# Antibody edits against the salmonid soluble interferon alpha/beta receptor OPG204

The target is the soluble interferon alpha/beta receptor OPG204 from Salmonidae, and the sequence here may cover just one domain of it.

Target sequence: MKLTISLTDNTEVPSPRIIQPIRSRIGAVLGKRLVIDCKADPGLPDDFTLVYWLVNGTFPEVAYTDGRVSETEESVSEDGRVIQRSLVFKSVTAEDFRSTFTCVINSPAGLDQRTVTLMANHKAIFPPLSPTPNTKPRREQ

The binder is an antibody Fv, starting from: VH: QVQLVQSGAEVKKPGSSVKVSCKASGYTWTKYSISWVRQAPGQGLEWIGGIRPRYGTINYNAKFQGRVTITVDKSTTTAYMELSSLRSEDTAVYFCARIWITPPGRQFDVWGQGTTVTVSS VL: DIQMTQSPSSLSASVGDRVTITCKASQSILIMLAWYQQKPGKAPKFLIYAASKLESGVPDRFSGSGSGTDFTLTISSLQPEDFATYFCQQTVLYPLTFGQGTKLEIK

Backbone model:
Amino acid sequence: MKLTISLTDNTEVPSPRIIQPIRSRIGAVLGKRLVIDCKADPGLPDDFTLVYWLVNGTFPEVAYTDGRVSETEESVSEDGRVIQRSLVFKSVTAEDFRSTFTCVINSPAGLDQRTVTLMANHKAIFPPLSPTPNTKPRREQ
Amino acid sequence: QVQLVQSGAEVKKPGSSVKVSCKASGYTWTKYSISWVRQAPGQGLEWIGGIRPRYGTINYNAKFQGRVTITVDKSTTTAYMELSSLRSEDTAVYFCARIWITPPGRQFDVWGQGTTVTVSS
Amino acid sequence: DIQMTQSPSSLSASVGDRVTITCKASQSILIMLAWYQQKPGKAPKFLIYAASKLESGVPDRFSGSGSGTDFTLTISSLQPEDFATYFCQQTVLYPLTFGQGTKLEIK
């Protein structure tokens, strides 16, 4: 228990960190659906933290105006220790194999990022039974 | 209805402090952060800082570090902002606002009505 | 800190006009921009997020565009209730910062 707080008493705030993706290369099959999860620890459980994806340095909704590649709604674990946002490809194209995909966590305490590229996979990937990603954020109104 | 209701106008002397309250209702208090933003006469909006009510985590604009204290009272769902060592240039309308975090950003979707603080000798 | 600069500082227009307001960021903020409307004596009202997405209940005569450092807010057919000051906000980095405002006057 902390008994004294002063302006110079520095309780270190844990830096945010990306938990997933772990690997820098993700197997993908041309023409197939792909989901890349970003899971991150914000360091502190708060609402000041953003988790998002960049594609070649820009946002998916700018790069893919037709919605072929999009982000899921953010989900947060009950204790606030894991924030998840996934990048969803309705179908993988040849151009995707020449792109970089970066997950970023941005908080008041710092920033972390993890970049992946796609690697061609000749083996079949079992298709997921997944609904179309939600296109609007939700909140209480 | 989601609502942020602030305390009434204050007139203060230089060197004193002011504490403004912001009562939240109509939503799950612990799911959202509250920030404070001020607007001096004829000037724009300036973010002061914010607090997550559930965890008490605070983020201050460095400009106000050392003079501002943001707190919450969970039992009354009320946030507070106290500004000390007041000067005439602290004369402004002080707003509380709820942060809505979306991909990709942080924006203020619900605002209190504002509290006018006047600092004069 | 990211500085946000709006132009013009004020403008006058007639009901039915198309008006545009610009906002420039001191560094790239990609599409991380919000717009607010503020009437005299009132709190700001949230209009647009992610540079171009309208908040629920905002009339579709309002639109936003831009990315990187240059952004615009457009009102396609000005109405009397649109008399207000408009602010942009970068939504990406702390401290969160706003433009200085653009005052729109209705003739």
């Amino acid at each position: 228990m902390k008994l004294t707080i002063s302006l110079t008493d520095n309780t270190e705030v844990p830096s945010p960190r990306i938990i997933q993706p772990i690997r820098s290369r993700i197997g993908a099959v041309l023409g197939k659906r792909l989901v890349i999860d970003c899971k991150a620890d914000p360091g502190l459980p708060d609402d000041f933290t953003l988790v998002y994806w960049l594609v070649n340095g820009t946002f998916p909704e700018v790069a893919y105006t037709d919605g072929r590649v999009s982000e899921t709604e953010e989900s947060v674990s009950e204790d606030g220790r894991v924030i998840q946002r996934s990048l969803v490809f309705k179908s993988v194209t040849a151009e995707d194999f020449r792109s970089t995909f970066t997950c970023v966590i941005n908080s008041p305490a710092g920033l972390d990022q993890r970049t992946v590229t796609l690697m061609a996979n000749h083996k079949a990937i079992f298709p997921p039974l997944s609904p179309t990603p939600n296109t609007k954020p939700r909140r209480e109104q | 209805q989601v609502q942020l209701v602030q305390s009434g106008a204050e007139v203060k002397k230089p060197g004193s402090s002011v504490k403004v309250s912001c009562k939240a209702s109509g939503y799950t208090w612990t799911k959202y952060s509250i920030s404070w933003v001020r607007q001096a006469p004829g000037q724009g909006l300036e973010w002061i800082g914010g607090i997550r009510p559930r965890y008490g985590t605070i983020n201050y604009n460095a400009k106000f570090q050392g003079r501002v204290t943001i707190t919450v009272d969970k039992s009354t769902t009320t946030a507070y902002m106290e500004l000390s060592s007041l000067r005439s240039e602290d004369t402004a309308v002080y707003f509380c606002a709820r942060i809505w975090i979306t991909p990709p950003g942080r924006q203020f979707d619900v605002w209190g009505q504002g509290t006018t603080v006047t600092v004069s000798s | 800190d990211i500085q946000m600069t709006q132009s013009p500082s004020s403008l006058s227009a007639s009901v039915g006009d198309r008006v545009t307001i610009t906002c420039k960021a001191s560094q790239s903020i990609l599409i991380m921009l919000a717009w607010y409307q503020q009437k005299p004596g009132k709190a700001p009202k949230f209009l647009i997020y992610a540079a171009s997405k309208l908040e629920s209940g905002v009339p579709d005569r309002f639109s936003g565009s831009g990315s990187g450092t240059d952004f615009t807010l457009t009102i396609s057919s000005l109405q009397p209730e649109d008399f207000a000051t408009y602010f942009c906000q970068q939504t990406v980095l702390y401290p969160l910062t706003f433009g200085q405002g653009t005052k729109l006057e209705i003739k």

The site includes a target loop carrying Asp46, Asp47 and Phe48, along with a neighbouring surface formed by Leu50, Tyr52 and Phe59. The starting Fv also reaches the target's C-terminal tail, around Arg139 and Glu140.

The structures are computed rather than measured, so read every effect on binding as a prediction. Numbering runs sequentially along each chain, with no antibody scheme applied. Each mutant is built on, and compared with, the best design so far, which I call the parent sequence.

## VH W100Q+D109K

Both edits fall in CDR-H3. VH Trp100 rests against target Pro137 and Arg139, while VH Asp109 forms a salt bridge with that same arginine.

Checked in silico, the pair looks like a downgrade. Neither new residue holds a steady contact, the pose shifts, and VH Thr28 and Lys31 lose their bonds to target Glu140. Removing an aromatic ring and putting a positive charge near an arginine could each hurt, but this mutant cannot separate them.

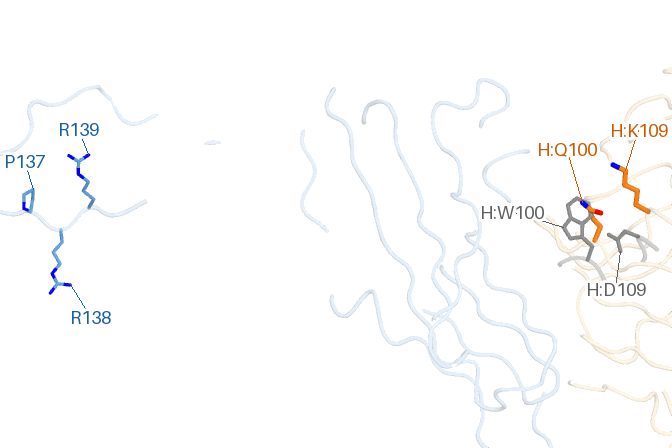
VH W100Q+D109K near target Pro137, Arg138 and Arg139, with old side chains in gray, new ones in orange and target residues in blue. Here and below, any dashes link polar atoms that lie close in one sampled model; the text goes by what most predictions agree on, which may be fewer bonds.

## VH R106V

VH Arg106, in CDR-H3, hydrogen-bonds to the backbone of target Phe48 and Asn106 and lies against target Leu50.

R106V is predicted to leave the Fv far less able to bind. No reliable pose emerges, so there are no new contacts to interpret. Valine has neither arginine's reach nor its side-chain hydrogen-bond donors, which probably costs the loop an anchor.

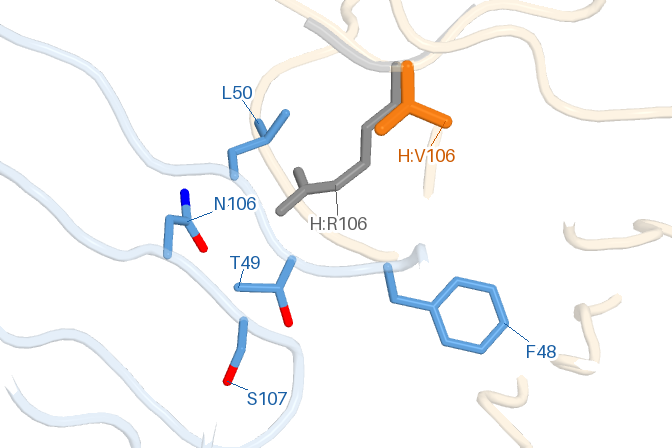
VH R106V with target Phe48, Leu50 and Asn106.

## VH P103K

In the middle of CDR-H3, VH Pro103 leans on target Arg85.

Predicted binding after P103K is better than that of the parent sequence, so the edit is carried forward. The lysine forms salt bridges with target Glu61 and Glu71 and lies along target Tyr52 and Phe59. Pairing with those acids seems to outweigh the losses elsewhere, which include the bridge from VL Lys53 to target Glu61.

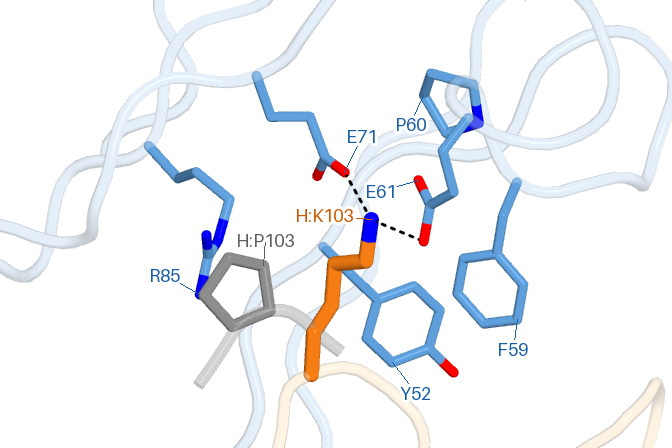
VH P103K with target Tyr52, Phe59, Glu61, Glu71 and Arg85.

## VH S33L+I51L

VH Ser33 in CDR-H1 sits against target Phe48, a residue that VH Ile51 in CDR-H2 only grazes.

In the computed comparison, this looks like a step down, and the edits are dropped. VH Leu33 still meets target Phe48, VH Leu51 has no lasting contact, and VH Ile58 picks up target Thr4. Extra bulk beside the phenylalanine may be unwelcome, but the contacts don't clearly explain the loss or single out either edit.

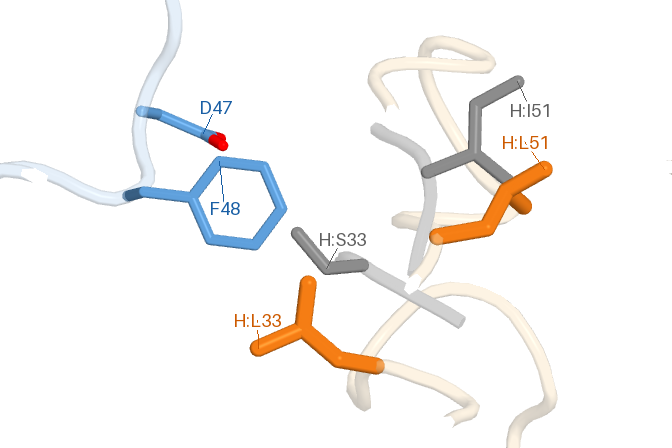
VH S33L+I51L with target Asp47 and Phe48.

## VL M32W

Over in CDR-L1, VL Met32 is in contact with target Phe59.

The M32W variant is expected to be much less able to bind the target, and it yields no trustworthy bound structure. My reading is that flexible methionine fits a space that a broad, rigid indole cannot.

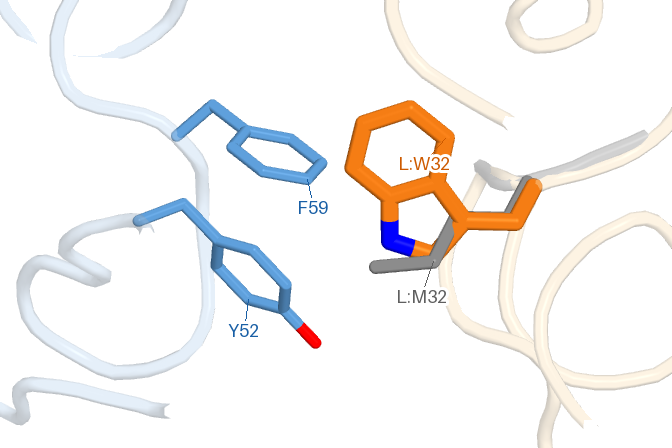
VL M32W with target Tyr52 and Phe59.

## VL I31W

The adjacent CDR-L1 residue, VL Ile31, also touches target Phe59.

Modelled binding after I31W is far worse than that of the parent sequence. Again the Fv cannot be placed with any certainty. Taken together, the two tryptophan mutants suggest that this side of target Phe59 has little spare room.

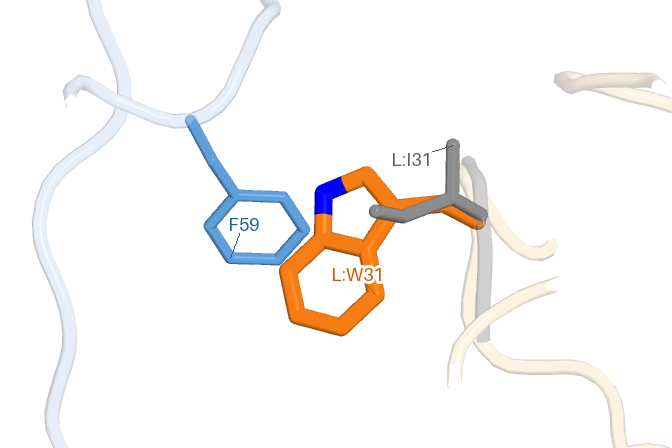
VL I31W with target Phe59.

## VH P104F

Back in CDR-H3, VH Pro104 only brushes target Phe59 in the parent sequence.

Checked in silico, P104F looks like a large upgrade, and it joins P103K in the parent sequence. The new ring packs against target Phe59 and Glu61. The pose shifts, with VL Ile31 reaching target Val62, VH Lys103 leaving target Phe59, and VH Arg52 switching its salt bridge from target Asp47 to Asp46.

The phenylalanine probably fills space that proline left empty, and removing proline may also free the loop's backbone. The same target ring thus appears to accept added bulk from CDR-H3 more readily than from VL positions 31 and 32.

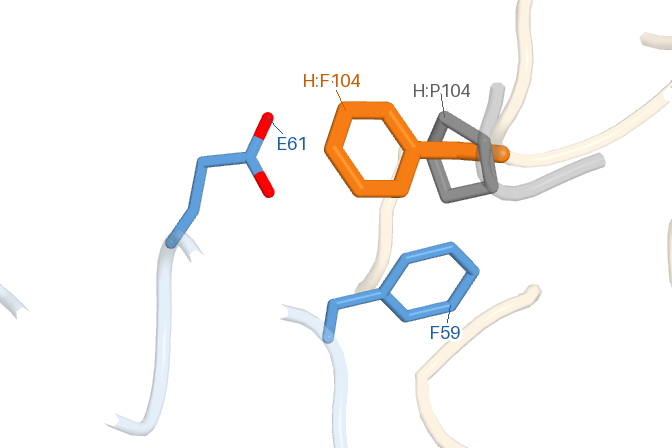
VH P104F with target Phe59 and Glu61.

## VL Q27T

VL Gln27 lies in CDR-L1 and has no consistent contact with the target.

Q27T is predicted to leave the Fv about as able to bind as before, so it is not kept. Threonine makes no steady contact either, as suits a position outside the interface. Elsewhere, VH Arg52 returns to target Asp47 and VH Tyr55 meets target Pro45, with no evident net effect.

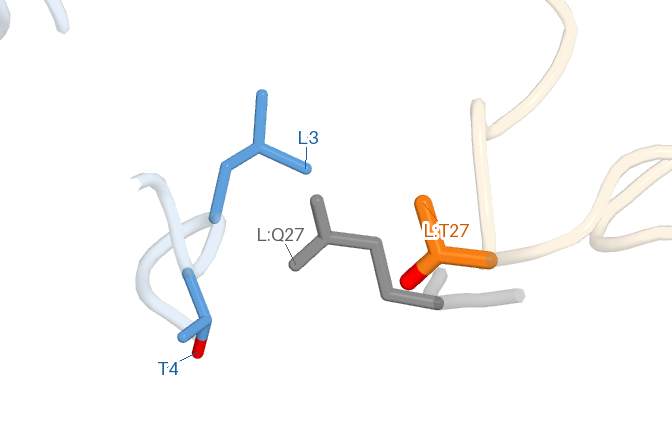
VL Q27T with target Leu3 and Thr4.

## VH N59A

VH Asn59, in CDR-H2, rests on target Pro108.

Computed binding after N59A is on par with that of the parent sequence, which stays unchanged. The pose moves, and the alanine just skims target Thr4 and Ile5. New packing by VH Trp47, Tyr55 and Thr57, against target Leu3, Pro45 and Phe48 respectively, may make up for the lost contact.

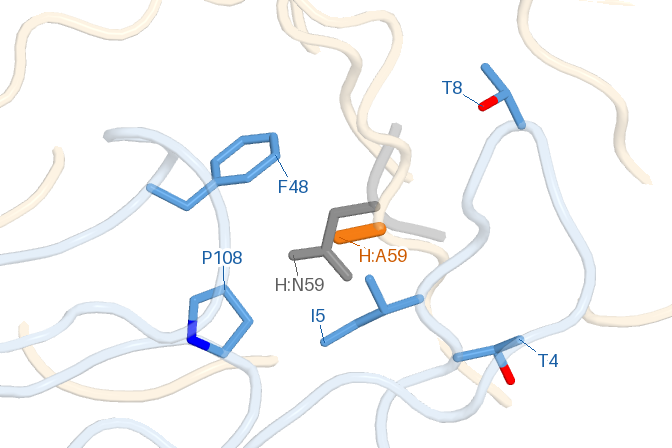
VH N59A with target Thr4, Ile5, Phe48 and Pro108.

## VH R52S+I101K

VH Arg52 in CDR-H2 forms a salt bridge with target Asp46 and touches target Phe48. VH Ile101 in CDR-H3 also lies against that phenylalanine.

Modelled together, the edits look like an upgrade, and both are carried forward. VH Ser52 hydrogen-bonds to target Asp47. VH Lys101 packs against target Phe48 and Leu50, bonds to the backbone of target Thr49 and forms a salt bridge with target Glu74. In the shifted pose, VH Tyr55 and Thr57 also gain contacts with the loop around target Pro45.

Lysine plausibly preserves isoleucine's nonpolar packing while adding a charged tip, and the small serine may let CDR-H2 settle closer. Neither edit is tested alone, so the credit belongs to the pair.

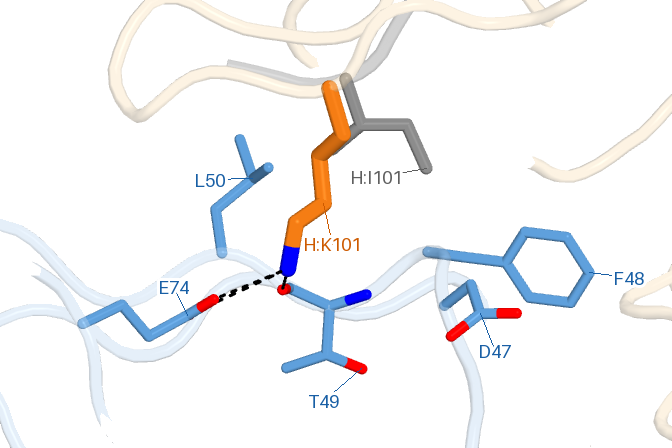
VH I101K with target Phe48, Thr49, Leu50 and Glu74.

## VH Y55H+T102I

VH Tyr55 in CDR-H2 covers target Pro45, Asp46 and Asp47, while VH Thr102 in CDR-H3 makes only glancing contact with target Leu50.

This mutant is expected to bind about as well as the parent sequence and is set aside. The pose shifts, but histidine retains target Pro45 and Asp46, and isoleucine still hardly reaches target Leu50. A smaller ring apparently does much the same job here.

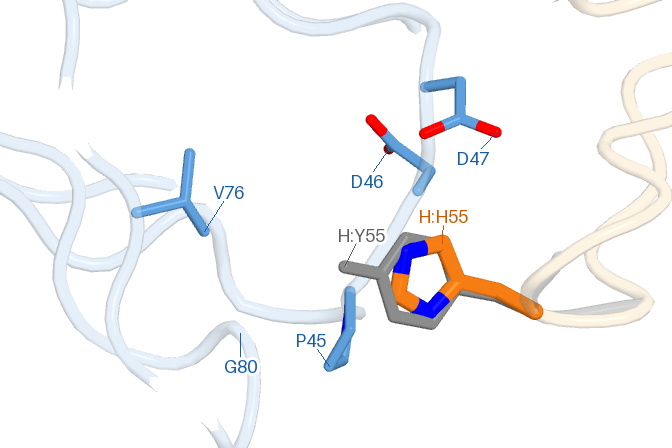
VH Y55H with target Pro45, Asp46 and Asp47.

## VL L30Y

VL Leu30, in CDR-L1, nestles against target Leu54 and Phe59.

Predicted binding after L30Y is level with that of the parent sequence, so leucine stays. Tyrosine keeps only the target Leu54 contact, while VL Lys53 regains its bridge to target Glu61. This position seems to have room for a ring without benefiting from one.

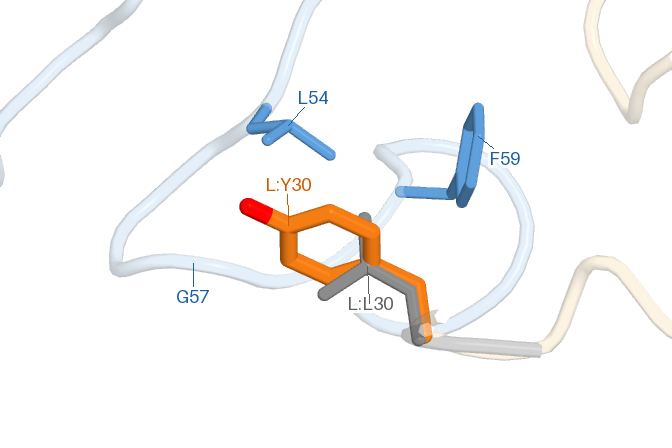
VL L30Y with target Leu54, Gly57 and Phe59.

## VH K101R

VH Lys101 now links CDR-H3 to target Phe48, Thr49, Leu50 and Glu74.

Checked in silico, K101R looks like a wash, and lysine is retained. Arginine reproduces those contacts and adds a hydrogen bond to the backbone of target Asp47. A long, positive side chain is probably what matters, since the extra bond brings no clear gain.

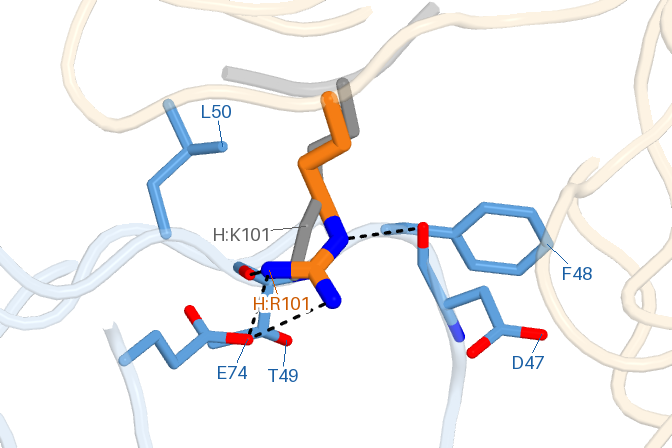
VH K101R with target Asp47, Phe48, Thr49, Leu50 and Glu74.

## VH T30E

VH Thr30, in CDR-H1, has only marginal contact with target Asp47.

T30E is predicted to leave binding essentially unchanged and is not adopted. Glutamate remains just as peripheral, which may be why placing an acid near an acid has no apparent cost. Meanwhile, target Phe48 gains packing from VH Arg106 and loses it from VL Tyr94.

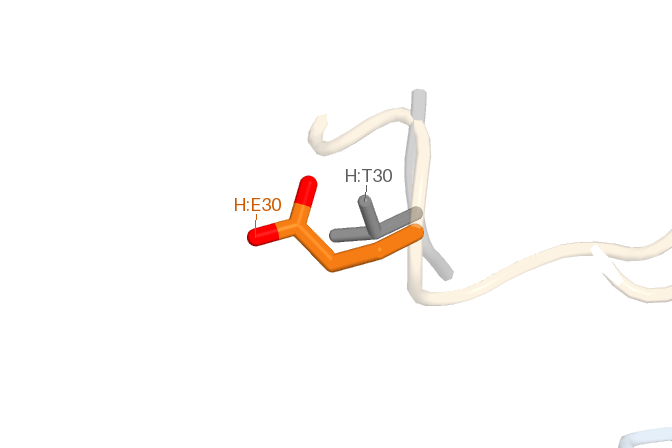
VH T30E, with no target residue near enough to be drawn.

## VL L30M+Y94K

VL Leu30 touches target Leu54 and Phe59, and VL Tyr94 in CDR-L3 lies against target Phe48 and Pro108.

Computed binding after these edits is about equal to that of the parent sequence, which stands. Methionine keeps leucine's partners and adds target Tyr52, although VL Met32 loses that contact. Lysine holds on to target Pro108 alone. Target Phe48 also loses VH Ser33 and Thr57 but gains VH Trp47, VH Arg106 and VL Leu96, so repacking may compensate.

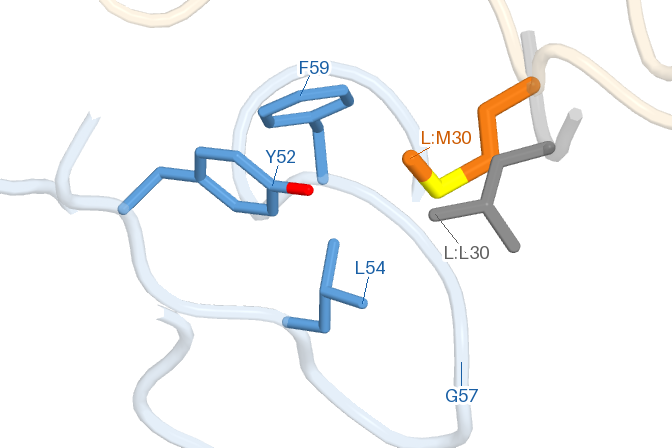
VL L30M with target Tyr52, Leu54 and Phe59.

## The final design: VH R52S+I101K+P103K+P104F

The best design of the series is: VH: QVQLVQSGAEVKKPGSSVKVSCKASGYTWTKYSISWVRQAPGQGLEWIGGISPRYGTINYNAKFQGRVTITVDKSTTTAYMELSSLRSEDTAVYFCARIWKTKFGRQFDVWGQGTTVTVSS VL: DIQMTQSPSSLSASVGDRVTITCKASQSILIMLAWYQQKPGKAPKFLIYAASKLESGVPDRFSGSGSGTDFTLTISSLQPEDFATYFCQQTVLYPLTFGQGTKLEIK

It is predicted to bind far better than the starting Fv, and its interface is modelled with confidence. The contacts with the target's C-terminal tail are gone, while CDR-H2 and the adjoining VH framework now meet target Leu7 and Thr8.

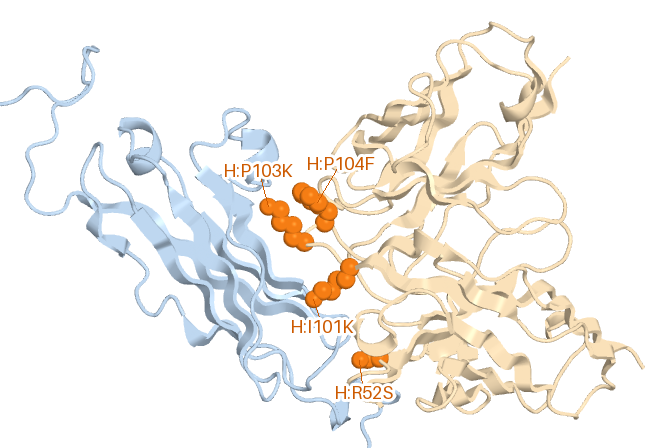
The whole final complex, with the target in pale blue, the binder in pale orange and the side chains that differ from the start as orange spheres.

## What this target wants from a binder

The predictions favor a CDR-H3 with long, positive side chains in specific places. That means lysine or arginine at VH 101 for target Glu74, lysine at VH 103 for target Glu61 and Glu71, and arginine at VH 106 for the backbone of target Phe48 and Asn106.

They also favor close packing around the target's two central phenylalanines. Target Phe59 is best served by phenylalanine at VH 104, with isoleucine and methionine at VL 31 and 32. The loop bearing target Phe48 appears to suit small serines at VH 33 and 52, though that evidence comes from paired edits.

VH 30, 55, 59 and 102 and VL 27, 30 and 94 tolerate the replacements tried, with no clear predicted gain. The models argue most strongly against tryptophan at VL 31 or 32 and valine at VH 106, and they also disfavor VH S33L+I51L and, in the starting design, VH W100Q+D109K. Added charge or bulk seems to help only where the target offers a partner and enough room.